Q: The target is a DUF559 domain-containing protein from Actinomycetes, possibly a single domain of it. The site mixes aromatic and aliphatic side chains with charged groups and exposed backbone. How does a nanobody cover the greasy parts without burying polar groups unpaired?

The target sequence: MPIGRVDFFFEDQRAVGEFDGLAKYTKHLRPGQTTEQAVIEEKLREDRIRRAGYGVARWGWRELSEPAEVARRLRRAFG

The starting nanobody: QVQLQESGGGLVQAGGSLRLSCAASGTISKFSAMGWYRQAPGKERELVAGIRINGGTVYADSVKGRFTISRDNAKNTVYLQMNSLKPEDTAVYYCAVLRVSPGYPPEVSSYWGQGTQVTVSS

Folding the sequences together gives this model.
Amino acid sequence: MPIGRVDFFFEDQRAVGEFDGLAKYTKHLRPGQTTEQAVIEEKLREDRIRRAGYGVARWGWRELSEPAEVARRLRRAFG
Amino acid sequence: QVQLQESGGGLVQAGGSLRLSCAASGTISKFSAMGWYRQAPGKERELVAGIRINGGTVYADSVKGRFTISRDNAKNTVYLQMNSLKPEDTAVYYCAVLRVSPGYPPEVSSYWGQGTQVTVSS
Repeated sequence: MPIGRVDFFFEDQRAVGEFDGLAKYTKHLRPGQTTEQAVIEEKLREDRIRRAGYGVARWGWRELSEPAEVARRLRRAFG
Repeated sequence: QVQLQESGGGLVQAGGSLRLSCAASGTISKFSAMGWYRQAPGKERELVAGIRINGGTVYADSVKGRFTISRDNAKNTVYLQMNSLKPEDTAVYYCAVLRVSPGYPPEVSSYWGQGTQVTVSS
């Protein structure tokens, strides 16, 4: 996969879904990695995904009570 | 299509322990996450702990070091071990899952258990 590993891959819609995106990376920092570095790296990864032509939708634990909002983000990512 | 059944709540003295269980039936997608939320009287429902299907965990700051979430994939069951309980942990505890199905349009649904009361007396 040219964009690397993602949580949800919608090949026909050329979109990616990411659950617990920045939070999962900042809470699982590599040894020596700062929170600021993790945020920057995730933004660069998202940029690579978008430059490959994929829409991106993100949601987290708060959205478990808002499934319609998650669906809306996915539809927007589908373009 | 997903049914969640909680158990393990009850009345316990401060400093005590309880173990909550949440058994899920039906088909849960590979990337579904299951979480425990709680709601005390007069307060908003809040995330307590969550576990991804691949094992990653999150905890509310107020429970870190005291609560442990775990998953038994064979039983499709999530557990919340609650140690060193405090009166402020008194709440109804809910198990929840968000399911995302592929397709156009995407289908996204949340499923919640009925809740189990946890009461911690001083």

A: Substitutions probe that, with each round made on the running best and compared with it. The structures and affinity changes are all predictions, with no experimental measurements behind them. Numbering runs sequentially along each chain, not by an antibody scheme.

Q: The first round is F31→L + Y104→L + P106→I + V108→M. In the binder's CDR1, F31 rests on target F8. In CDR3, Y104 touches target F78, P106 meets L74, R75 and F78, and V108 meets P67, V70 and A71. What happens?

A: This set is expected to reduce affinity greatly. No reliable bound arrangement emerges. All the new residues are hydrophobic, so shape may matter, but none can be singled out.

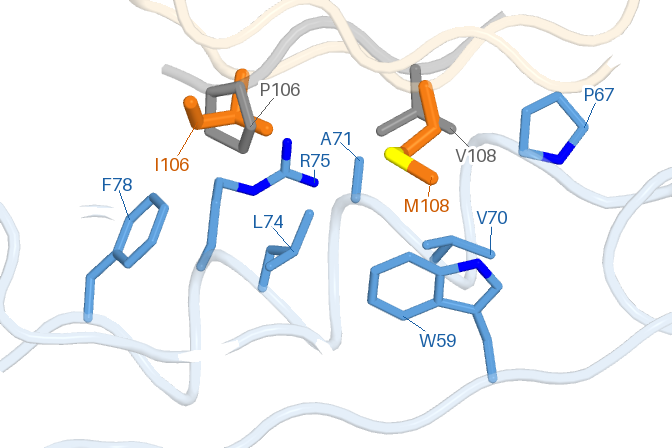
V108→M and P106→I near target P67, V70, L74 and F78, with old side chains gray, new ones orange and target residues blue. In every panel, a dashed line is a polar contact in that particular model; the description keeps to bonds found in a majority of the models.

Q: Next is L98→M + P102→V in CDR3. Binder L98 lies against target W59, L64 and P67, and P102 against F10.

A: The pair is expected to enhance affinity and becomes the running best. M98 keeps L64 and P67 but leaves W59, while V102 stays on F10. Unbranched methionine may settle more easily, or losing proline may relax the loop; the contacts alone show no gain.

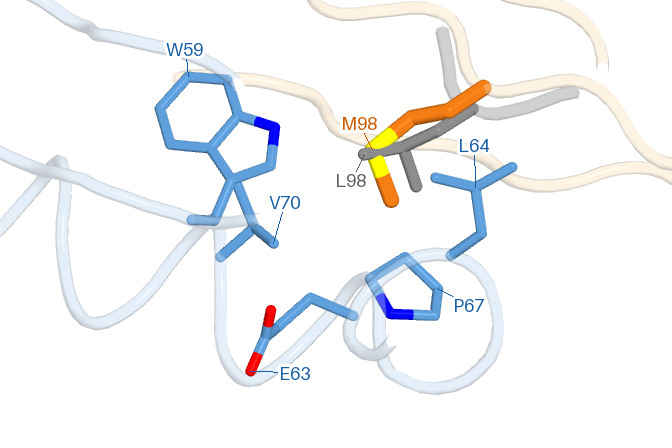
L98→M among target W59, L64, P67 and V70.

Q: What about N54→Y + V102→I? Binder N54, in CDR2, has no lasting partner, and V102 touches target F10.

A: Predicted affinity hardly moves, so the running best stands. Y54 finds no partner either. I102 reaches F8 as well as F10, while binder V58 loses target K27. More hydrophobic contact apparently need not help.

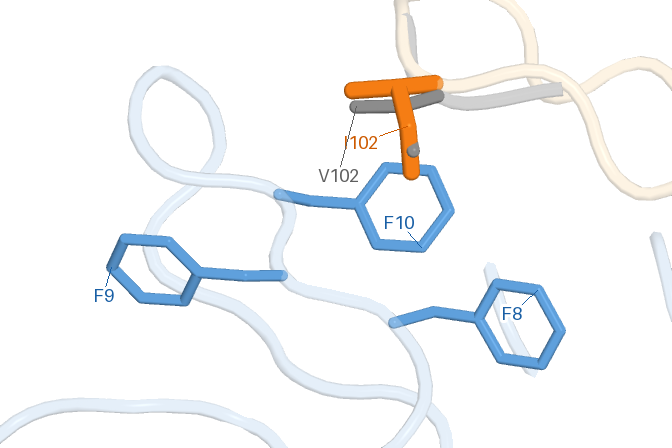
V102→I beside target F8, F9 and F10.

Q: And S32→N + V58→E? Binder S32 sits on target F8, and V58, in CDR2, on K27 and W61.

A: Enhanced affinity is expected, and both are carried forward. N32 stays on F8. E58 lies against G21 and W61, hydrogen-bonding to W61 and the backbone of L22. Binder L47 gains L22, and W112 bonds to the L64 backbone. Binder R52 gains W61 and loses both its D7 salt bridge and its proximity to the like-charged K24. Glutamate plausibly satisfies donors that valine cannot, though it is not tested alone.

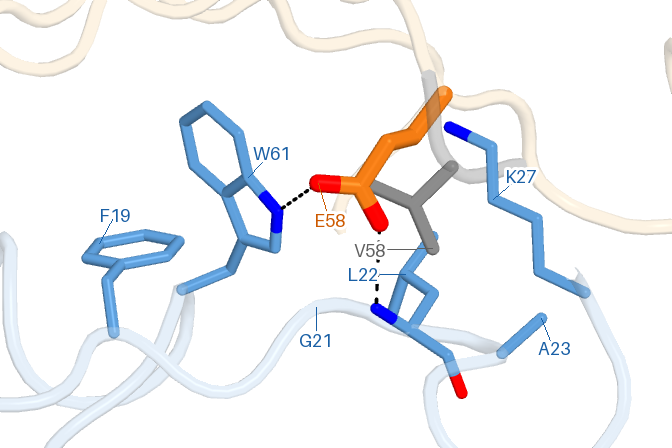
V58→E near target G21, L22, K27 and W61.

Q: Now M98→N + G103→F. Binder M98 contacts target L64 and P67, while G103 only grazes F10, Q13 and F78.

A: A large reduction in affinity is expected. N98 hydrogen-bonds to W59 and keeps L64 but loses P67, and F103 has no steady partner. Binder R52 trades W61 for the D7 salt bridge, and W112 loses its backbone bond. An amide may suit this greasy spot poorly, or the loop may need its glycine.

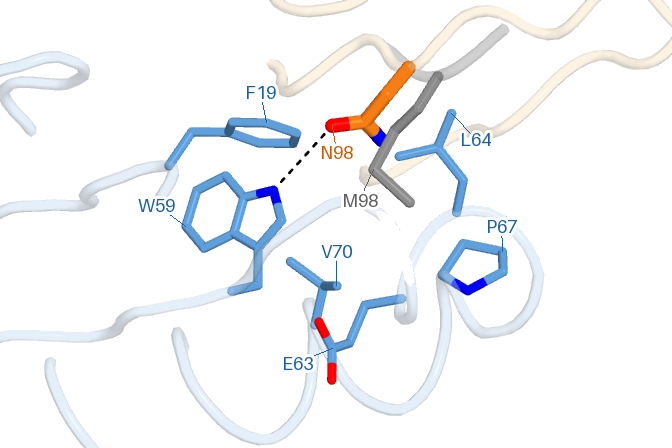
M98→N among target W59, L64, P67 and V70.

Q: How does E58→Y + V108→H fare? Binder E58 bonds to target L22 and W61, and V108 covers P67, V70 and A71.

A: It is expected to reduce affinity sharply, and the model cannot place the binder with confidence. Tyrosine removes the carboxylate, and histidine brings a polar ring to a nonpolar helix surface. Either could be responsible.

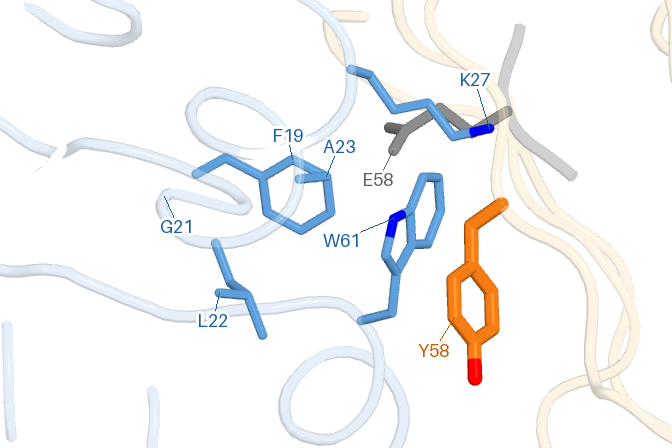
E58→Y near target G21, L22, K27 and W61.

Q: Consider G50→T + M98→V + V100→R + G103→Q. Binder G50, in CDR2, brushes target W61, and G103 brushes F10, Q13 and F78. M98 contacts L64 and P67, and V100 sits on F8 and W59.

A: Affinity is expected to fall steeply, with no dependable complex to inspect. Putting a charge between aromatic rings could be costly, but so could shortening residue 98 or replacing the glycines.

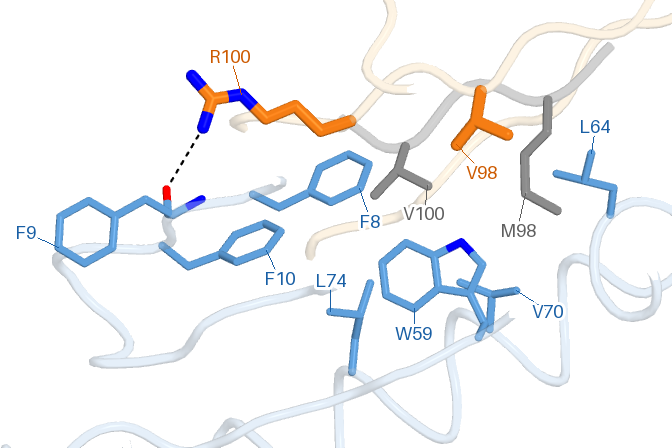
V100→R and M98→V near target F8, W59, L64 and V70.

Q: What of G50→S + P105→F? Binder G50 only skims target W61, and P105 skims R75.

A: These too are expected to reduce affinity heavily, and the binding geometry is uncertain. Glycine and proline may matter for space or loop shape even where they make little contact.

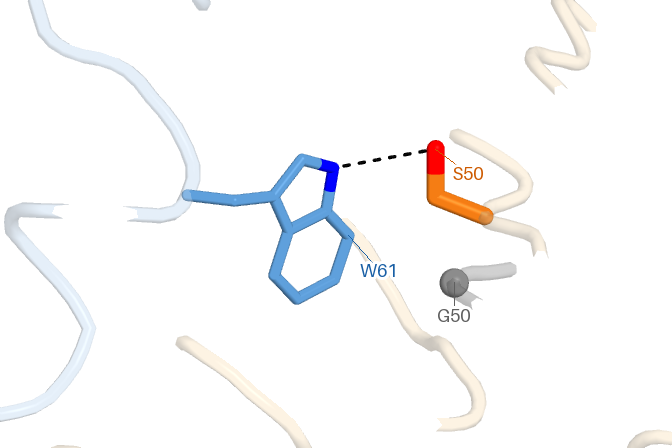
G50→S beside target W61.

Q: Then comes N32→S + G50→S + T57→S + A96→P. Binder N32 touches target F8, and the T57 backbone hydrogen-bonds to K27. G50 and A96 lightly touch W61 and L64, respectively.

A: The expected result is greatly reduced affinity. S32 keeps F8, S50 presses on W61 and bonds to it, S57 merely grazes H28, and P96 still grazes L64. Binder L47 loses L22, R52 swaps W61 for D7, and M98 shifts from P67 to V70. A side chain at 50 may crowd W61, which fits all the G50 variants so far, though proline could also distort the base of CDR3.

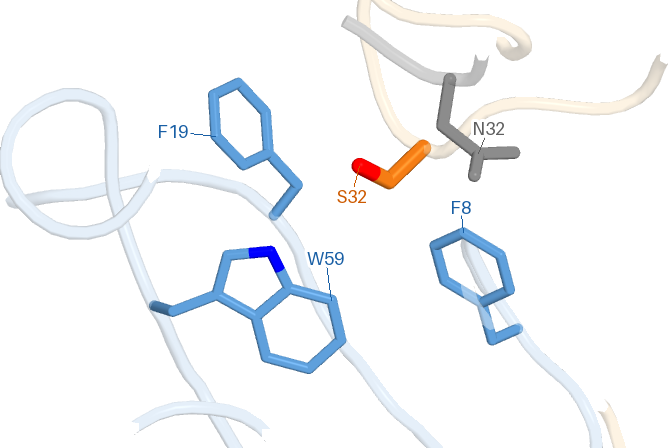
N32→S near target F8, F19 and W59.

Q: What follows from R52→L + S101→R? Binder R52, in CDR2, lies on target F19 and W61 and bonds to the F19 backbone. S101 scarcely reaches F10.

A: Affinity is expected to stay about level, and neither is kept. L52 retains both rings without the hydrogen bond, and R101 remains peripheral. Binder E58 loses its W61 bond, and M98 loses P67. Nonpolar contact may be much of what arginine supplies at 52.

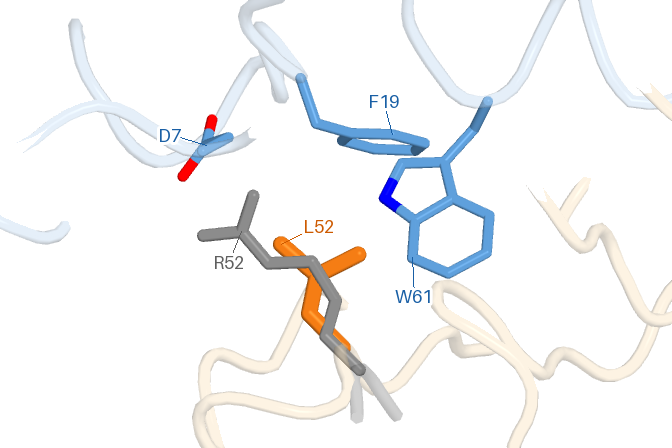
R52→L near target D7, F19 and W61.

Q: And N32→S + A33→S in CDR1? Binder N32 touches target F8, and A33 tucks against F19 and W61.

A: No real change in affinity is expected, so the running best remains. Both serines keep those partners, while binder I53 gains F8 and R52 loses W61. Asparagine at 32 looks dispensable, hinting that E58 drove the earlier gain.

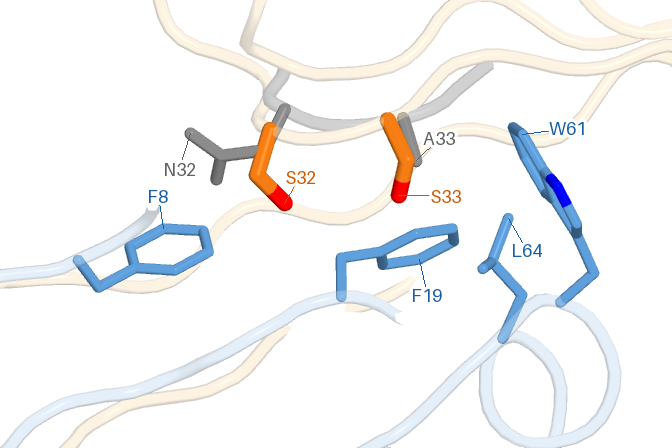
A33→S and N32→S near target F8, F19, W61 and L64.

Q: Take R52→T + M98→L. Binder R52 contacts target F19 and W61, and M98 contacts L64 and P67.

A: This pair is expected to reduce affinity. T52 holds only W61, and L98 only L64. Binder E58 gains packing on L22, but W112 loses its backbone bond. Threonine may be too short to cover F19 as arginine and leucine do, and undoing the methionine may add to the cost.

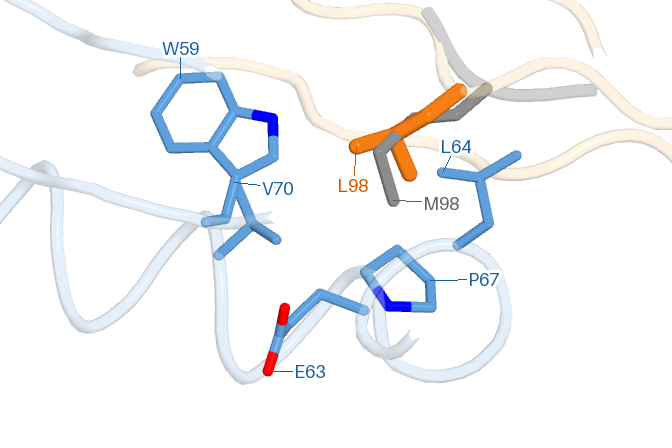
M98→L among target W59, L64, P67 and V70.

Q: Next is M34→Y + G56→K + V102→T + P106→L. Binder M34 grazes target W61, and G56 has no steady partner. V102 touches F10, and P106 meets L74, R75 and F78.

A: Together they are expected to enhance affinity, making a new running best. Y34 and K56 engage no more than before. T102 touches F8 and F10, and L106 spans F10, A71, L74 and F78, while binder Y104 leaves Q13 and F78. Leucine plausibly fills the hydrophobic space between strand and helix, though the credit is shared.

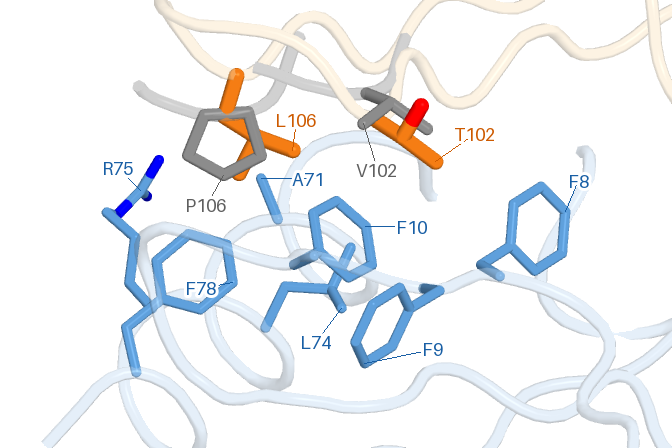
P106→L and V102→T near target F8, F10, A71, L74 and F78.

Q: What about N32→F + M98→F? Binder N32 rests on target F8, and M98 on L64 and P67.

A: Reduced affinity is expected. F32 spreads over F8, F19 and L64, F98 touches W61 and L64, and binder L106 gains R75. However, binder Y37 loses L64, R52 loses W61, and S110 loses its bond to the L64 backbone. The rings seem to displace their neighbours.

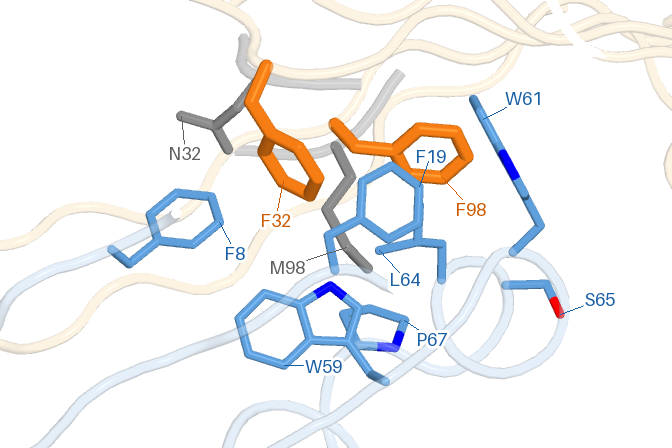
M98→F and N32→F near target F8, F19, W61 and L64.

Q: And I51→L + S110→A? Binder I51 has only glancing contact with target W61, while S110 hydrogen-bonds to the L64 backbone.

A: The pair is expected to leave affinity essentially unchanged and is not adopted. L51 stays marginal, and A110 rests on P67 without the bond. That bond seems replaceable by a small nonpolar contact.

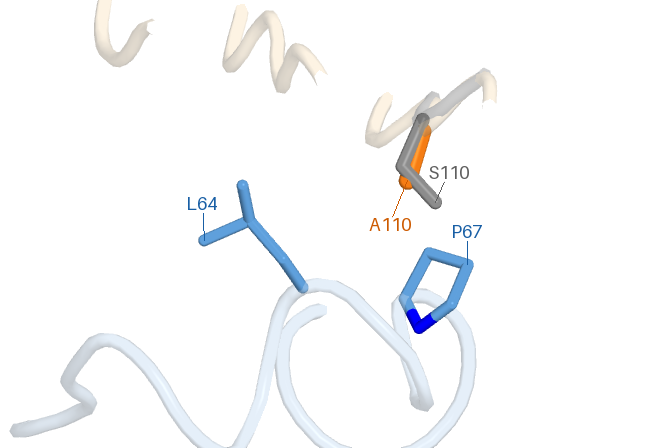
S110→A beside target L64 and P67.

Q: How about R52→L + M98→W? Binder R52 lies along target F19, G21 and W61 and bonds to the F19 backbone. M98 contacts L64 and P67.

A: They are expected to reduce affinity substantially. L52 keeps F19 and W61, and W98 reaches F8, W59, L64 and V70. Binder V100 gains F10 and L106 gains R75, but A33 loses F19, Y37 loses L64, and E58 touches W61 without bonding. Since L52 is tolerated in an earlier round, tryptophan's bulk is the likelier cause.

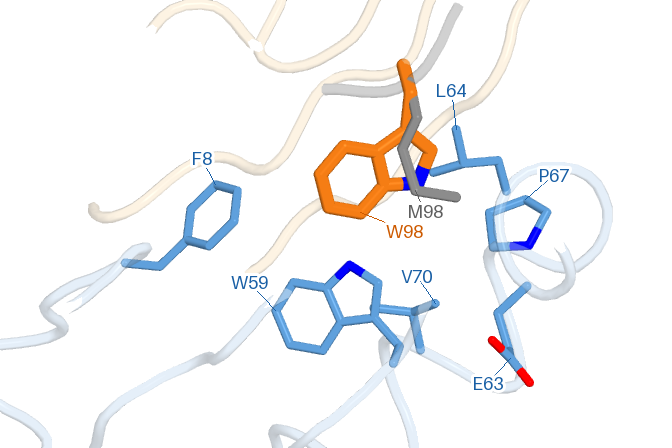
M98→W among target F8, W59, L64, P67 and V70.

Q: Now A33→Y + I53→R + S109→I + S110→W. Binder A33 nestles against target F19, W61 and L64, and I53 against D7 and F8. S109 skims P67, and S110 bonds to the L64 backbone.

A: A severe drop in affinity is expected, and no trustworthy docking results. Every side chain grows, and large rings at 33 and 110 may not fit where alanine and serine both do.

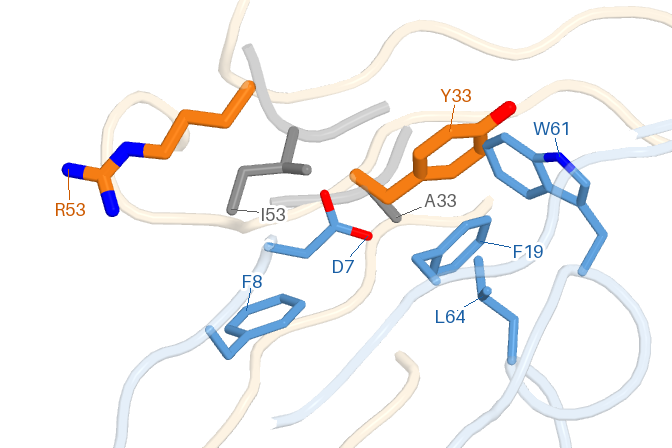
A33→Y and I53→R, with the variant overlaid on the earlier design's pose, near target D7, F8, F19, W61 and L64.

Q: What does Y34→E + V100→I + L106→V + S110→G do? Binder Y34 grazes target W61, V100 touches F8 and W59, L106 spans F10, A71, L74 and F78, and S110 bonds to L64.

A: It is expected to reduce affinity markedly. E34 and I100 keep the same partners, V106 retains only L74 and F78, and G110 barely reaches L64 and P67. Binder M98 loses P67, T102 loses F8, and W112 loses its backbone bond. Shorter side chains probably loosen CDR3, though the new charge may contribute.

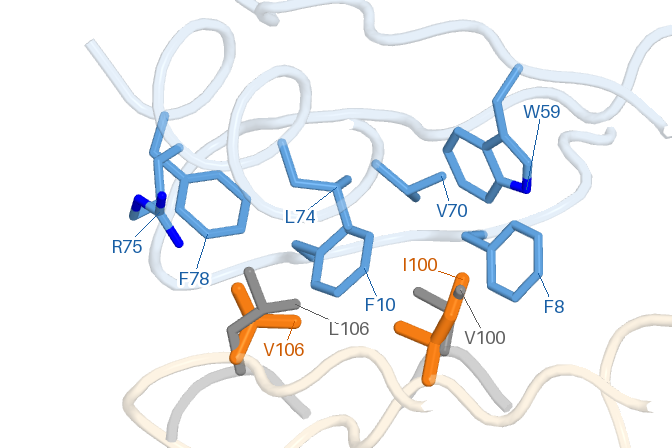
L106→V and V100→I near target F8, F10, W59, L74 and F78.

Q: And L106→P + S109→V? Binder L106 bridges target F10 to A71, L74 and F78, while S109 brushes P67.

A: Affinity is expected to be reduced. P106 returns to L74, R75 and F78, and V109 remains marginal. Binder Y104 regains Q13 and F78, while T102 loses F8. This near-reversal supports leucine's role in the earlier gain, without fully isolating it.

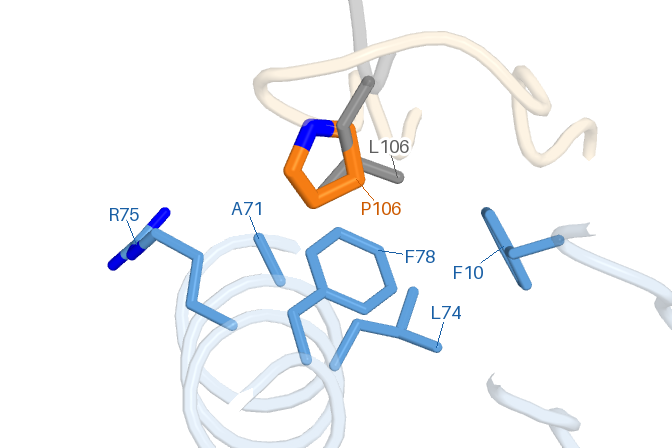
L106→P near target F10, A71, L74, R75 and F78.

Q: Which design comes out best overall?

A: The one carrying S32→N + M34→Y + G56→K + V58→E + L98→M + P102→T + P106→L. It is expected to enhance affinity greatly over the start, and its interface is predicted with confidence.

The final sequence: QVQLQESGGGLVQAGGSLRLSCAASGTISKFNAYGWYRQAPGKERELVAGIRINGKTEYADSVKGRFTISRDNAKNTVYLQMNSLKPEDTAVYYCAVMRVSTGYPLEVSSYWGQGTQVTVSS

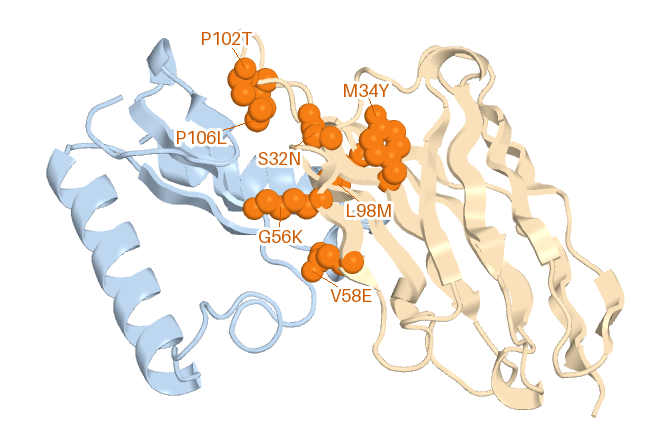
The whole final complex, with the target pale blue, the binder pale orange and side chains that differ from the start as orange spheres.

Q: So what does this target want from a binder?

A: The predictions favor a closely fitted hydrophobic surface with polar anchors, although substitutions always come in groups, so individual preferences are inferences. In CDR3, that means flexible methionine at 98 against target L64 and P67, valine at 100 on F8 and W59, leucine at 106 linking F10 to the helix, and valine at 108 over P67, V70 and A71. Binder 52 suits a side chain long enough to cover F19 and W61, and 58 suits glutamate, bonding to W61 and the L22 backbone. Framework Y37, L47 and W112 complete the grip around target L22, W61 and L64.

The predictions also favor keeping binder 33 and 110 small and 50 as glycine. They argue against rings or short side chains at 98, against shrinking 106, and against adding contacts that displace existing ones.